Biochemist: How does the starting antibody Fv sit on its target, a response regulatory domain-containing protein from Alphaproteobacteria?

The target sequence: MAPAIPDGSCPADVLVVEDDPIIAIDFEDRLLGFGVAQVRTAGSVTQALDAIEKRAPDFALLDVELIREKSFAIAERLVALNIPFVFVTGYGAETGIPPEFAARPRLQKPCSSEALEAVLRAHRA

The starting design: VH: QVQLVQSGAEVKKPGASVKVSCKGSGYTFTNYGIHWVRQAPGQRLEWIGEINPGKIVTKYNQKFKGRVTLTVDISASTAYMELSSLRSEDTAVYYCARSKGGDFPRFDIWGQGTLVTVSS VL: DVVMTQSPLSLPVTPGEPASISCRSSQSSLKEYLEFYLNWYLQKPGQSPQLLIYGASFRFSGVPDRFSGSGSGTDFTLKISRVEAEDVGVYYCMQGLLLPLTFGQGTKVEIK

In silico complex, binder last:
Amino acid sequence: MAPAIPDGSCPADVLVVEDDPIIAIDFEDRLLGFGVAQVRTAGSVTQALDAIEKRAPDFALLDVELIREKSFAIAERLVALNIPFVFVTGYGAETGIPPEFAARPRLQKPCSSEALEAVLRAHRA
Amino acid sequence: QVQLVQSGAEVKKPGASVKVSCKGSGYTFTNYGIHWVRQAPGQRLEWIGEINPGKIVTKYNQKFKGRVTLTVDISASTAYMELSSLRSEDTAVYYCARSKGGDFPRFDIWGQGTLVTVSS
Amino acid sequence: DVVMTQSPLSLPVTPGEPASISCRSSQSSLKEYLEFYLNWYLQKPGQSPQLLIYGASFRFSGVPDRFSGSGSGTDFTLKISRVEAEDVGVYYCMQGLLLPLTFGQGTKVEIK
């Protein structure tokens, strides 16, 4: 077990919910490069909820569109657990975000490393 | 009622240090980060830094490089800002403000402000 | 540092008339994301600042609906549809996306 070293710039444990494994690996690599200590990935609502129950993350990136499902059930669970997150949207997929999430920040795919890092660092509690 | 109550006004000489306290009440202290913002006479608001008491994580405005230290006493629900090597341009009202942990920064509750006067 | 530029810096208003305050950001490369981190605060005479608007357009709890925010990219606007006496004070925009967090110069709204 490595000791938790305070880093005022980014969350320690990030969950990436993304059904495209190539995109998920790209997010993971970039997050680790920013100094995130641990990144977990989930490709479905069921996988994401299971990961959250095993260990609550410090932050989540939540793709709105997954295979044949939306990620809003995951968002509801994260809100209930007071876990910060931002949505990730694909080209043309951002419509239909429910009103209760309208103020939540969003990243549009593809996003620059500058944008991802800025959003990640802006969200530290 | 949710409030942040700050320590009283201070008068200091150049080169001294000042430590301002900010006590939170009416809410779960560790759920919110504490930010410090100052306002010199006739000037805009200026962000100094933040401390998140849950993990004791700090972020600082580099303008204050090495002169500011933010700390918390969780058992007392109190945050502190210490500013050293004071100069006359540090004369300002210093505010603490909270921002919900894990969320984007927005300051929903502010302390009443602490006037720090630096004069020779 | 991201520079936030407000105009006008002084805004005398007749009671009951509208007021409009502009805030512009020097940040251009991340402009698509700035609106989610854009806040407006009011500092009434002798008081601490108070939150009015977050996320460029969302009114904070208890804020009257005569206050509205809009904008995207680098340009943001706060409007007061009908100014009341209790609305006097200095209005500040703030960006929360990049460190250090930065405020505009302030717009002093006063009754003429």
């Amino acid at each position: 077990m490595a000791p938790a070293i305070p880093d005022g710039s980014c969350p320690a444990d990030v969950l990436v919910v993304e059904d495209d494994p190539i995109i998920a690996i790209d997010f993971e690599d970039r997050l680790l490069g920013f100094g995130v200590a641990q990144v977990r990935t989930a490709g479905s609502v069921t996988q994401a909820l299971d990961a959250i129950e095993k260990r609550a993350p410090d932050f989540a990136l939540l793709d709105v569109e997954l295979i044949r499902e939306k990620s809003f059930a995951i968002a509801e669970r994260l809100v209930a657990l007071n876990i910060p997150f931002v949505f990730v949207t694909g080209y043309g997929a951002e419509t239909g975000i429910p009103p209760e999430f309208a103020a939540r920040p969003r990243l549009q795919k593809p996003c620059s490393s500058e944008a991802l890092e800025a959003v990640l660092r802006a969200h530290r509690a | 009622q949710v409030q942040l109550v700050q320590s009283g006004a201070e008068v200091k000489k150049p080169g001294a240090s000042v430590k301002v306290s900010c006590k939170g009440s009416g809410y779960t202290f560790t759920n919110y980060g504490i930010h410090w913002v100052r306002q010199a006479p006739g000037q805009r608001l200026e962000w100094i830094g933040e401390i998140n008491p849950g993990k004791i994580v700090t972020k600082y405005n580099q303008k204050f490089k090495g002169r500011v230290t933010l700390t918390v006493d969780i058992s007392a629900s109190t945050a502190y800002m210490e500013l050293s090597s004071l100069r006359s341009e540090d004369t300002a009202v210093y505010y603490c403000a909270r921002s919900k942990g894990g969320d984007f920064p927005r300051f929903d509750i502010w302390g009443q402000g602490t006037l720090v006067t630096v004069s020779s | 540092d991201v520079v936030m530029t407000q105009s006008p810096l002084s805004l005398p208003v007749t009671p009951g008339e509208p007021a409009s305050i502009s805030c512009r950001s020097s940040q251009s490369s991340l402009k698509e994301y700035l609106e989610f981190y854009l806040n407006w605060y009011l500092q009434k005479p002798g008081q601490s600042p108070q939150l009015l608007i977050y996320g460029a357009s969302f009114r904070f709890s208890g804020v009257p609906d005569r206050f509205s925010g809009s904008g995207s990219g680098t340009d943001f606007t706060l409007k007061i549809s009908r100014v009341e006496a209790e609305d006097v004070g200095v209005y500040y925009c703030m960006q929360g996306l990049l460190l250090p967090l930065t405020f505009g110069q302030g717009t002093k709204v006063e009754i003429k």

Structural biologist: All structures and binding outcomes here are computed predictions, not measurements. H: and L: mark the antibody's heavy and light chains, target residues have no prefix, and each chain is numbered sequentially.

CDR-L1 lies across the target's Pro105 to Leu107 stretch and the helix bearing Glu114 to His123. L:Phe36 rests on Pro105 and Arg106, while L:Tyr37 spans Pro105, Ala122 and His123. On the heavy side, H:Phe104 also meets Pro105, and H:Lys55 forms a salt bridge with Asp58. This design is our reference until a mutant improves on it.

Biochemist: What does L:serine 29 to isoleucine do?

Structural biologist: It is predicted to destabilize the complex greatly. L:Ser29 hydrogen-bonds to Glu114, which isoleucine's side chain cannot do. That loss may be the cause, but the mutant cannot be placed reliably on the target, so its contacts are unknown.

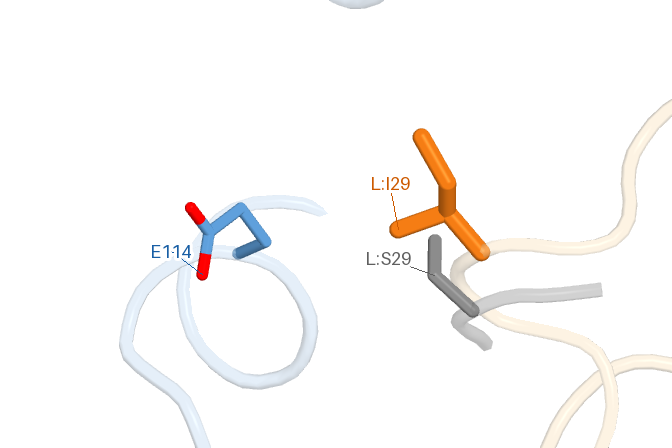
L:serine 29 to isoleucine beside Glu114, with the old side chain gray, the new one orange and target residues blue. These views use one predicted model apiece and draw its polar contacts as dashes; the discussion ignores those that don't recur across predictions.

Biochemist: And L:phenylalanine 36 to aspartate?

Structural biologist: Predicted affinity is far lower. The ring covering Pro105 and Arg106 gives way to a short, charged group, probably a poor partner for proline. Again, the binding geometry is too uncertain to describe.

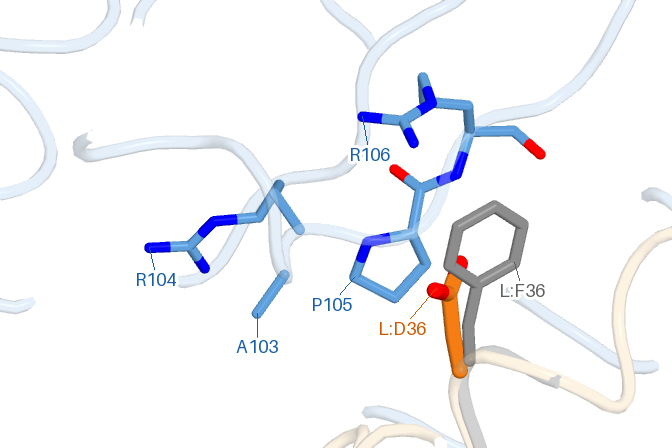
L:phenylalanine 36 to aspartate, overlaid on the reference pose near Pro105 and Arg106.

Biochemist: What about L:tyrosine 33 to valine?

Structural biologist: This is computed to be highly favorable, and the mutant becomes the reference. In CDR-L1, the tyrosine lies against Arg106, Leu107 and Ala115; valine keeps the latter two and trades Arg106 for Val119.

Nearby, L:Leu30 gains Ala118 and L:Glu32 gains Ala115, while the H:Gly102 backbone now hydrogen-bonds to Arg104. CDR-H2 gives up contacts with Gly8 and Arg121. The smaller hydrophobic side chain may let CDR-L1 settle closer to the helix.

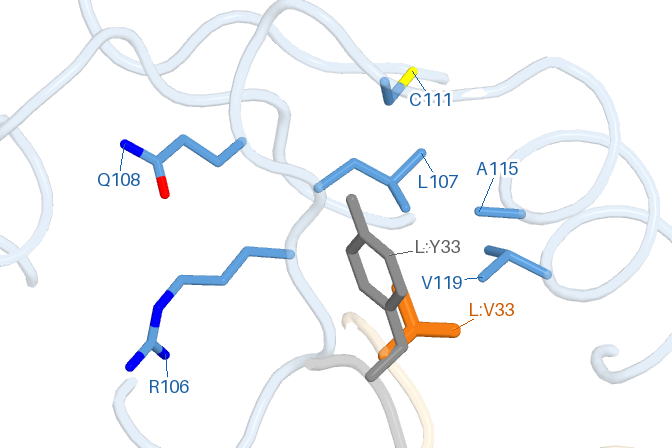
L:tyrosine 33 to valine among Arg106, Leu107, Ala115 and Val119.

Biochemist: How does L:tyrosine 37 to methionine fare?

Structural biologist: It is less likely to bind, by the model. In the current reference, this CDR-L1 tyrosine reaches Pro105, Val119 and Ala122. Methionine retains only Pro105, and L:Val33 loses Ala115. A flexible chain seems less able than a broad ring to span the target's loop and helix.

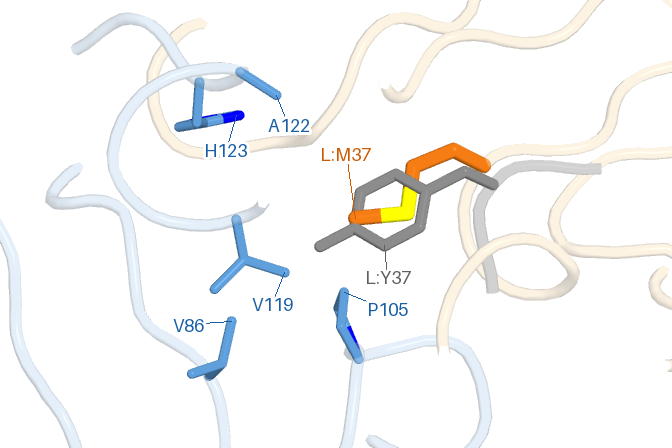
L:tyrosine 37 to methionine near Pro105, Val119 and Ala122.

Biochemist: What happens with H:aspartate 103 to arginine?

Structural biologist: Predicted affinity falls sharply. The CDR-H3 aspartate makes a salt bridge with Arg104, whereas arginine only grazes it. L:Val33 also loses Leu107 and Ala115. The likely problem is replacing an attractive charge with a repulsive one.

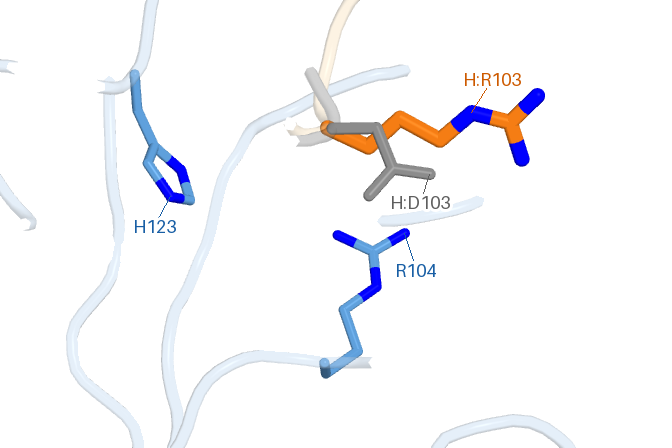
H:aspartate 103 to arginine beside Arg104 and His123.

Biochemist: What about H:lysine 59 to phenylalanine, H:glycine 101 to leucine and L:leucine 99 to aspartate together?

Structural biologist: They are predicted to stabilize the complex, and all three join L:Val33 in the reference. H:Lys59, in CDR-H2, holds a positive charge near Arg124; phenylalanine keeps the packing without that charge. In CDR-L3, L:Leu99 hardly reaches Arg124, but aspartate forms a salt bridge with it. H:Leu101, in CDR-H3, only skims Asn82, much as glycine does.

Better charge matching around Arg124 plausibly outweighs L:Val33 losing Leu107 and Ala115, though no single edit can take the credit.

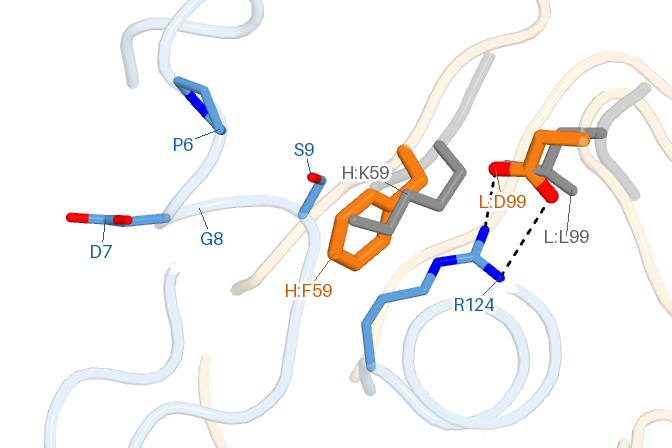
H:lysine 59 to phenylalanine and L:leucine 99 to aspartate around Arg124, with Gly8 and Ser9.

Biochemist: And L:tyrosine 37 to phenylalanine?

Structural biologist: Predicted affinity is about the same, so tyrosine stays. Phenylalanine keeps Pro105, Val119 and Ala122, but loses the packing and hydrogen bond that tyrosine now makes with His123. Elsewhere, H:Lys55 gains packing against Ala125, and H:Phe104 against Ala122. Taken with the methionine mutant, this suggests that the ring matters more than its hydroxyl.

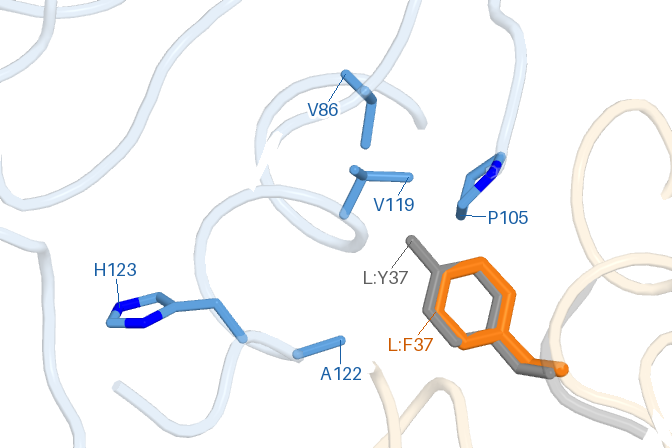
L:tyrosine 37 to phenylalanine among Pro105, Val119, Ala122 and His123.

Biochemist: What does L:phenylalanine 36 to valine do?

Structural biologist: It is computed to be strongly unfavorable. Valine still touches Pro105 but misses Arg106. The heavy chain picks up contacts with His123 and Ala125, yet loses its salt bridge to Asp58 and hydrogen bonds to Asn82 and Arg104. Being hydrophobic is apparently not enough here, and the ring's reach may help seat both chains.

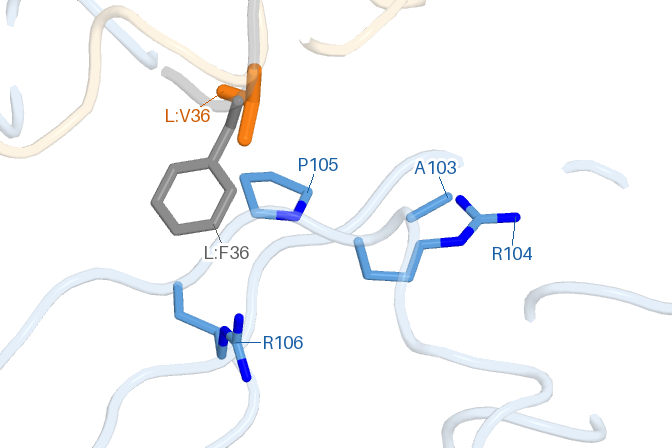
L:phenylalanine 36 to valine beside Pro105 and Arg106.

Biochemist: How about L:valine 33 to aspartate?

Structural biologist: That is predicted to destabilize the complex. Valine rests on Val119, whereas aspartate only brushes Arg106, Leu107 and Ala115. L:Leu30 also loses Ala118, and L:Tyr37 loses Val119. This site seems to suit a side chain that is nonpolar as well as compact.

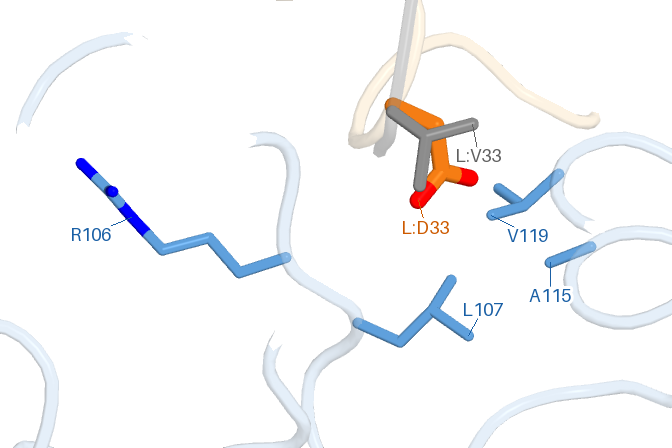
L:valine 33 to aspartate near Arg106, Leu107, Ala115 and Val119.

Biochemist: What comes of combining H:phenylalanine 59 to methionine, H:glycine 102 to glutamate and L:phenylalanine 36 to leucine?

Structural biologist: The mutant is far less likely to bind, by the model. Methionine keeps Arg124 and adds Gly8 and Ser9. Glutamate preserves the backbone hydrogen bond to Arg104, adds a salt bridge to it, and lies against Asn82 and Ile83. Leucine, however, holds Pro105 without Arg106, and L:Tyr37 slips off Pro105.

Losing the L:Phe36 ring would fit the other mutants at that position, but these edits cannot be separated. Added contacts do not guarantee a better prediction.

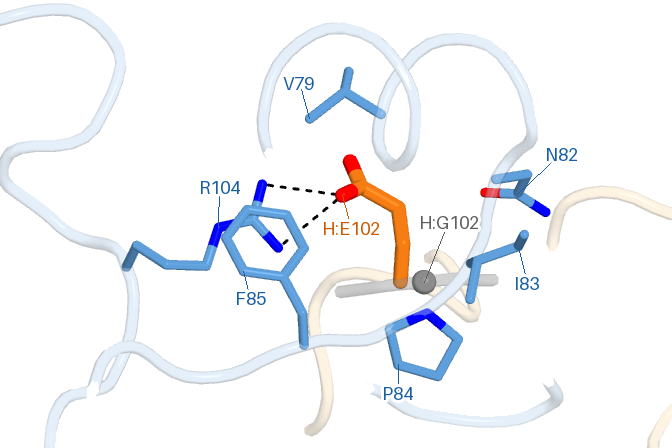
H:glycine 102 to glutamate near Asn82, Ile83 and Arg104.

Biochemist: And H:asparagine 52 to tyrosine?

Structural biologist: It is computed to be roughly neutral and is not kept. In the reference, this CDR-H2 asparagine scarcely meets Ala125, while tyrosine packs against it. Ala125 ends the target chain, where extra packing may be worth little.

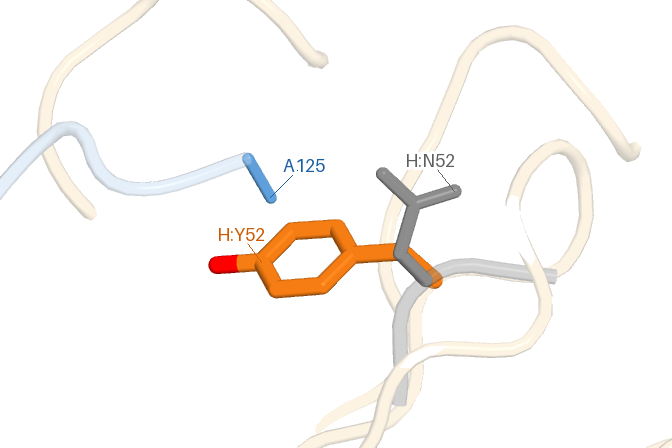
H:asparagine 52 to tyrosine beside Ala125.

Biochemist: What about L:serine 29 to tyrosine, L:leucine 30 to valine and L:tyrosine 37 to arginine?

Structural biologist: Together they give much lower predicted affinity, and the antibody shifts on the target. L:Tyr29 exchanges serine's Glu114 hydrogen bond for packing on Ala4, Ile5 and Pro6. L:Val30 keeps Glu114 but leaves Ala115 and Ala118 for Pro3 and Ala4. L:Arg37 retains only Ala122, and H:Lys55 loses its Asp58 salt bridge. The combination appears to unseat CDR-L1 from the helix, with each edit's share unknown.

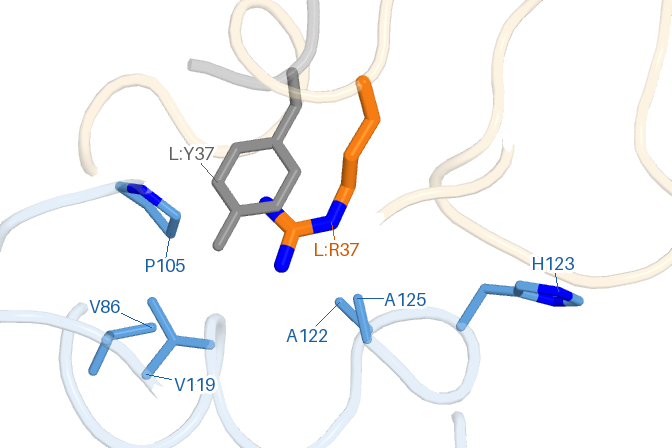
L:tyrosine 37 to arginine with Pro105, Val119, Ala122 and His123.

Biochemist: How does H:leucine 101 to isoleucine compare?

Structural biologist: The model finds it about as likely to bind, so leucine remains. Both isomers make only glancing contact with Asn82, which may be why their branching matters little. H:Lys55 gains packing on Ala125 without evident benefit.

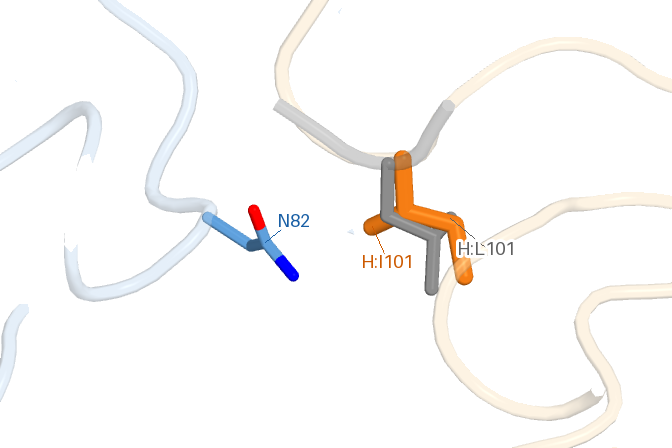
H:leucine 101 to isoleucine near Asn82.

Biochemist: And L:aspartate 99 to glutamate?

Structural biologist: Predicted stability is essentially unchanged, and the reference keeps aspartate. Glutamate preserves the Arg124 salt bridge and adds packing against that residue. The charge seems to count for more than the length.

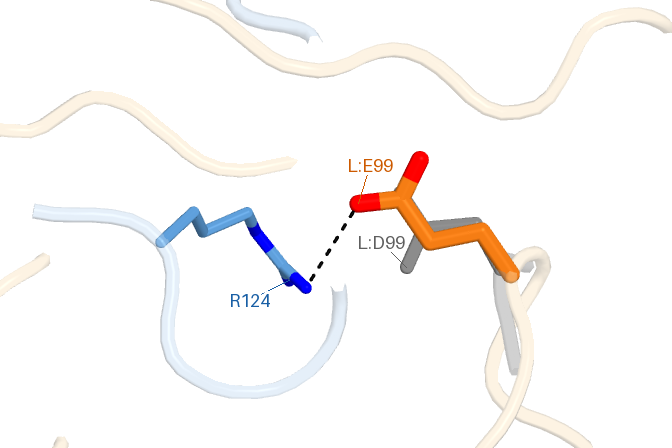
L:aspartate 99 to glutamate beside Arg124.

Biochemist: What does H:asparagine 31 to aspartate do?

Structural biologist: It leaves predicted affinity about level and is not carried forward. Both residues hydrogen-bond from CDR-H1 to Asn82, so these similarly shaped side chains appear interchangeable here.

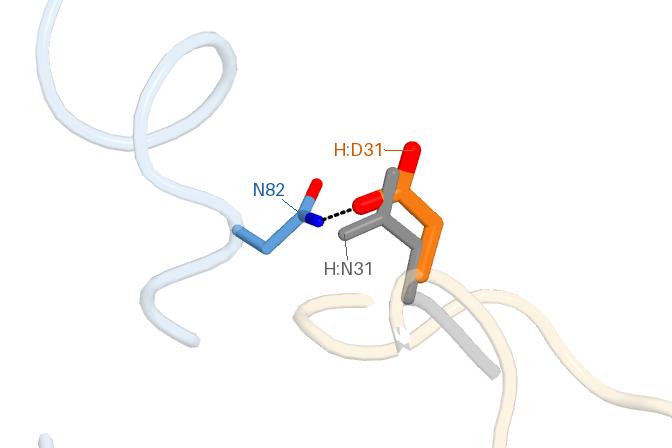
H:asparagine 31 to aspartate beside Asn82.

Biochemist: Which design is best overall?

Structural biologist: The one carrying L:Val33, L:Asp99, H:Phe59 and H:Leu101. Its predicted affinity is far higher than the starting design's, and its interface is modelled with confidence.

Its sequence: VH: QVQLVQSGAEVKKPGASVKVSCKGSGYTFTNYGIHWVRQAPGQRLEWIGEINPGKIVTFYNQKFKGRVTLTVDISASTAYMELSSLRSEDTAVYYCARSKLGDFPRFDIWGQGTLVTVSS VL: DVVMTQSPLSLPVTPGEPASISCRSSQSSLKEVLEFYLNWYLQKPGQSPQLLIYGASFRFSGVPDRFSGSGSGTDFTLKISRVEAEDVGVYYCMQGLLDPLTFGQGTKVEIK

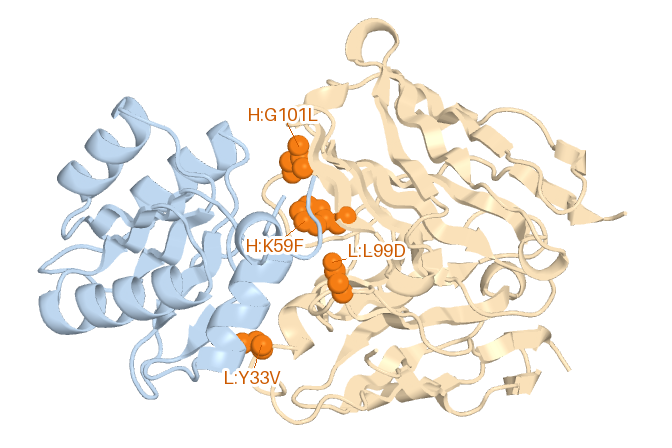
The whole final complex, with the target pale blue, the binder pale orange and side chains that differ from the start as orange spheres.

Biochemist: So what does this target want from a binder?

Structural biologist: The predictions favor a CDR-L1 fitted closely to Pro105 and the neighboring helix. That means L:Phe36 over Pro105 and Arg106, tyrosine or phenylalanine at L:37, and a compact nonpolar residue such as valine at L:33 against Val119. L:Ser29 supplies a hydrogen bond to Glu114.

They also favor acidic partners for the target's arginines: H:Asp103 for Arg104, and aspartate or glutamate at L:99 for Arg124, in combination with an uncharged H:Phe59. H:Glu50 pairs with Arg124 too. Positions H:31, H:52 and H:101 tolerate the alternatives tried.

By these predictions, the things to avoid are a positive charge at H:103, loss of the ring at L:36 or L:37, a bulky ring or an acid at L:33, and isoleucine in place of the polar L:Ser29.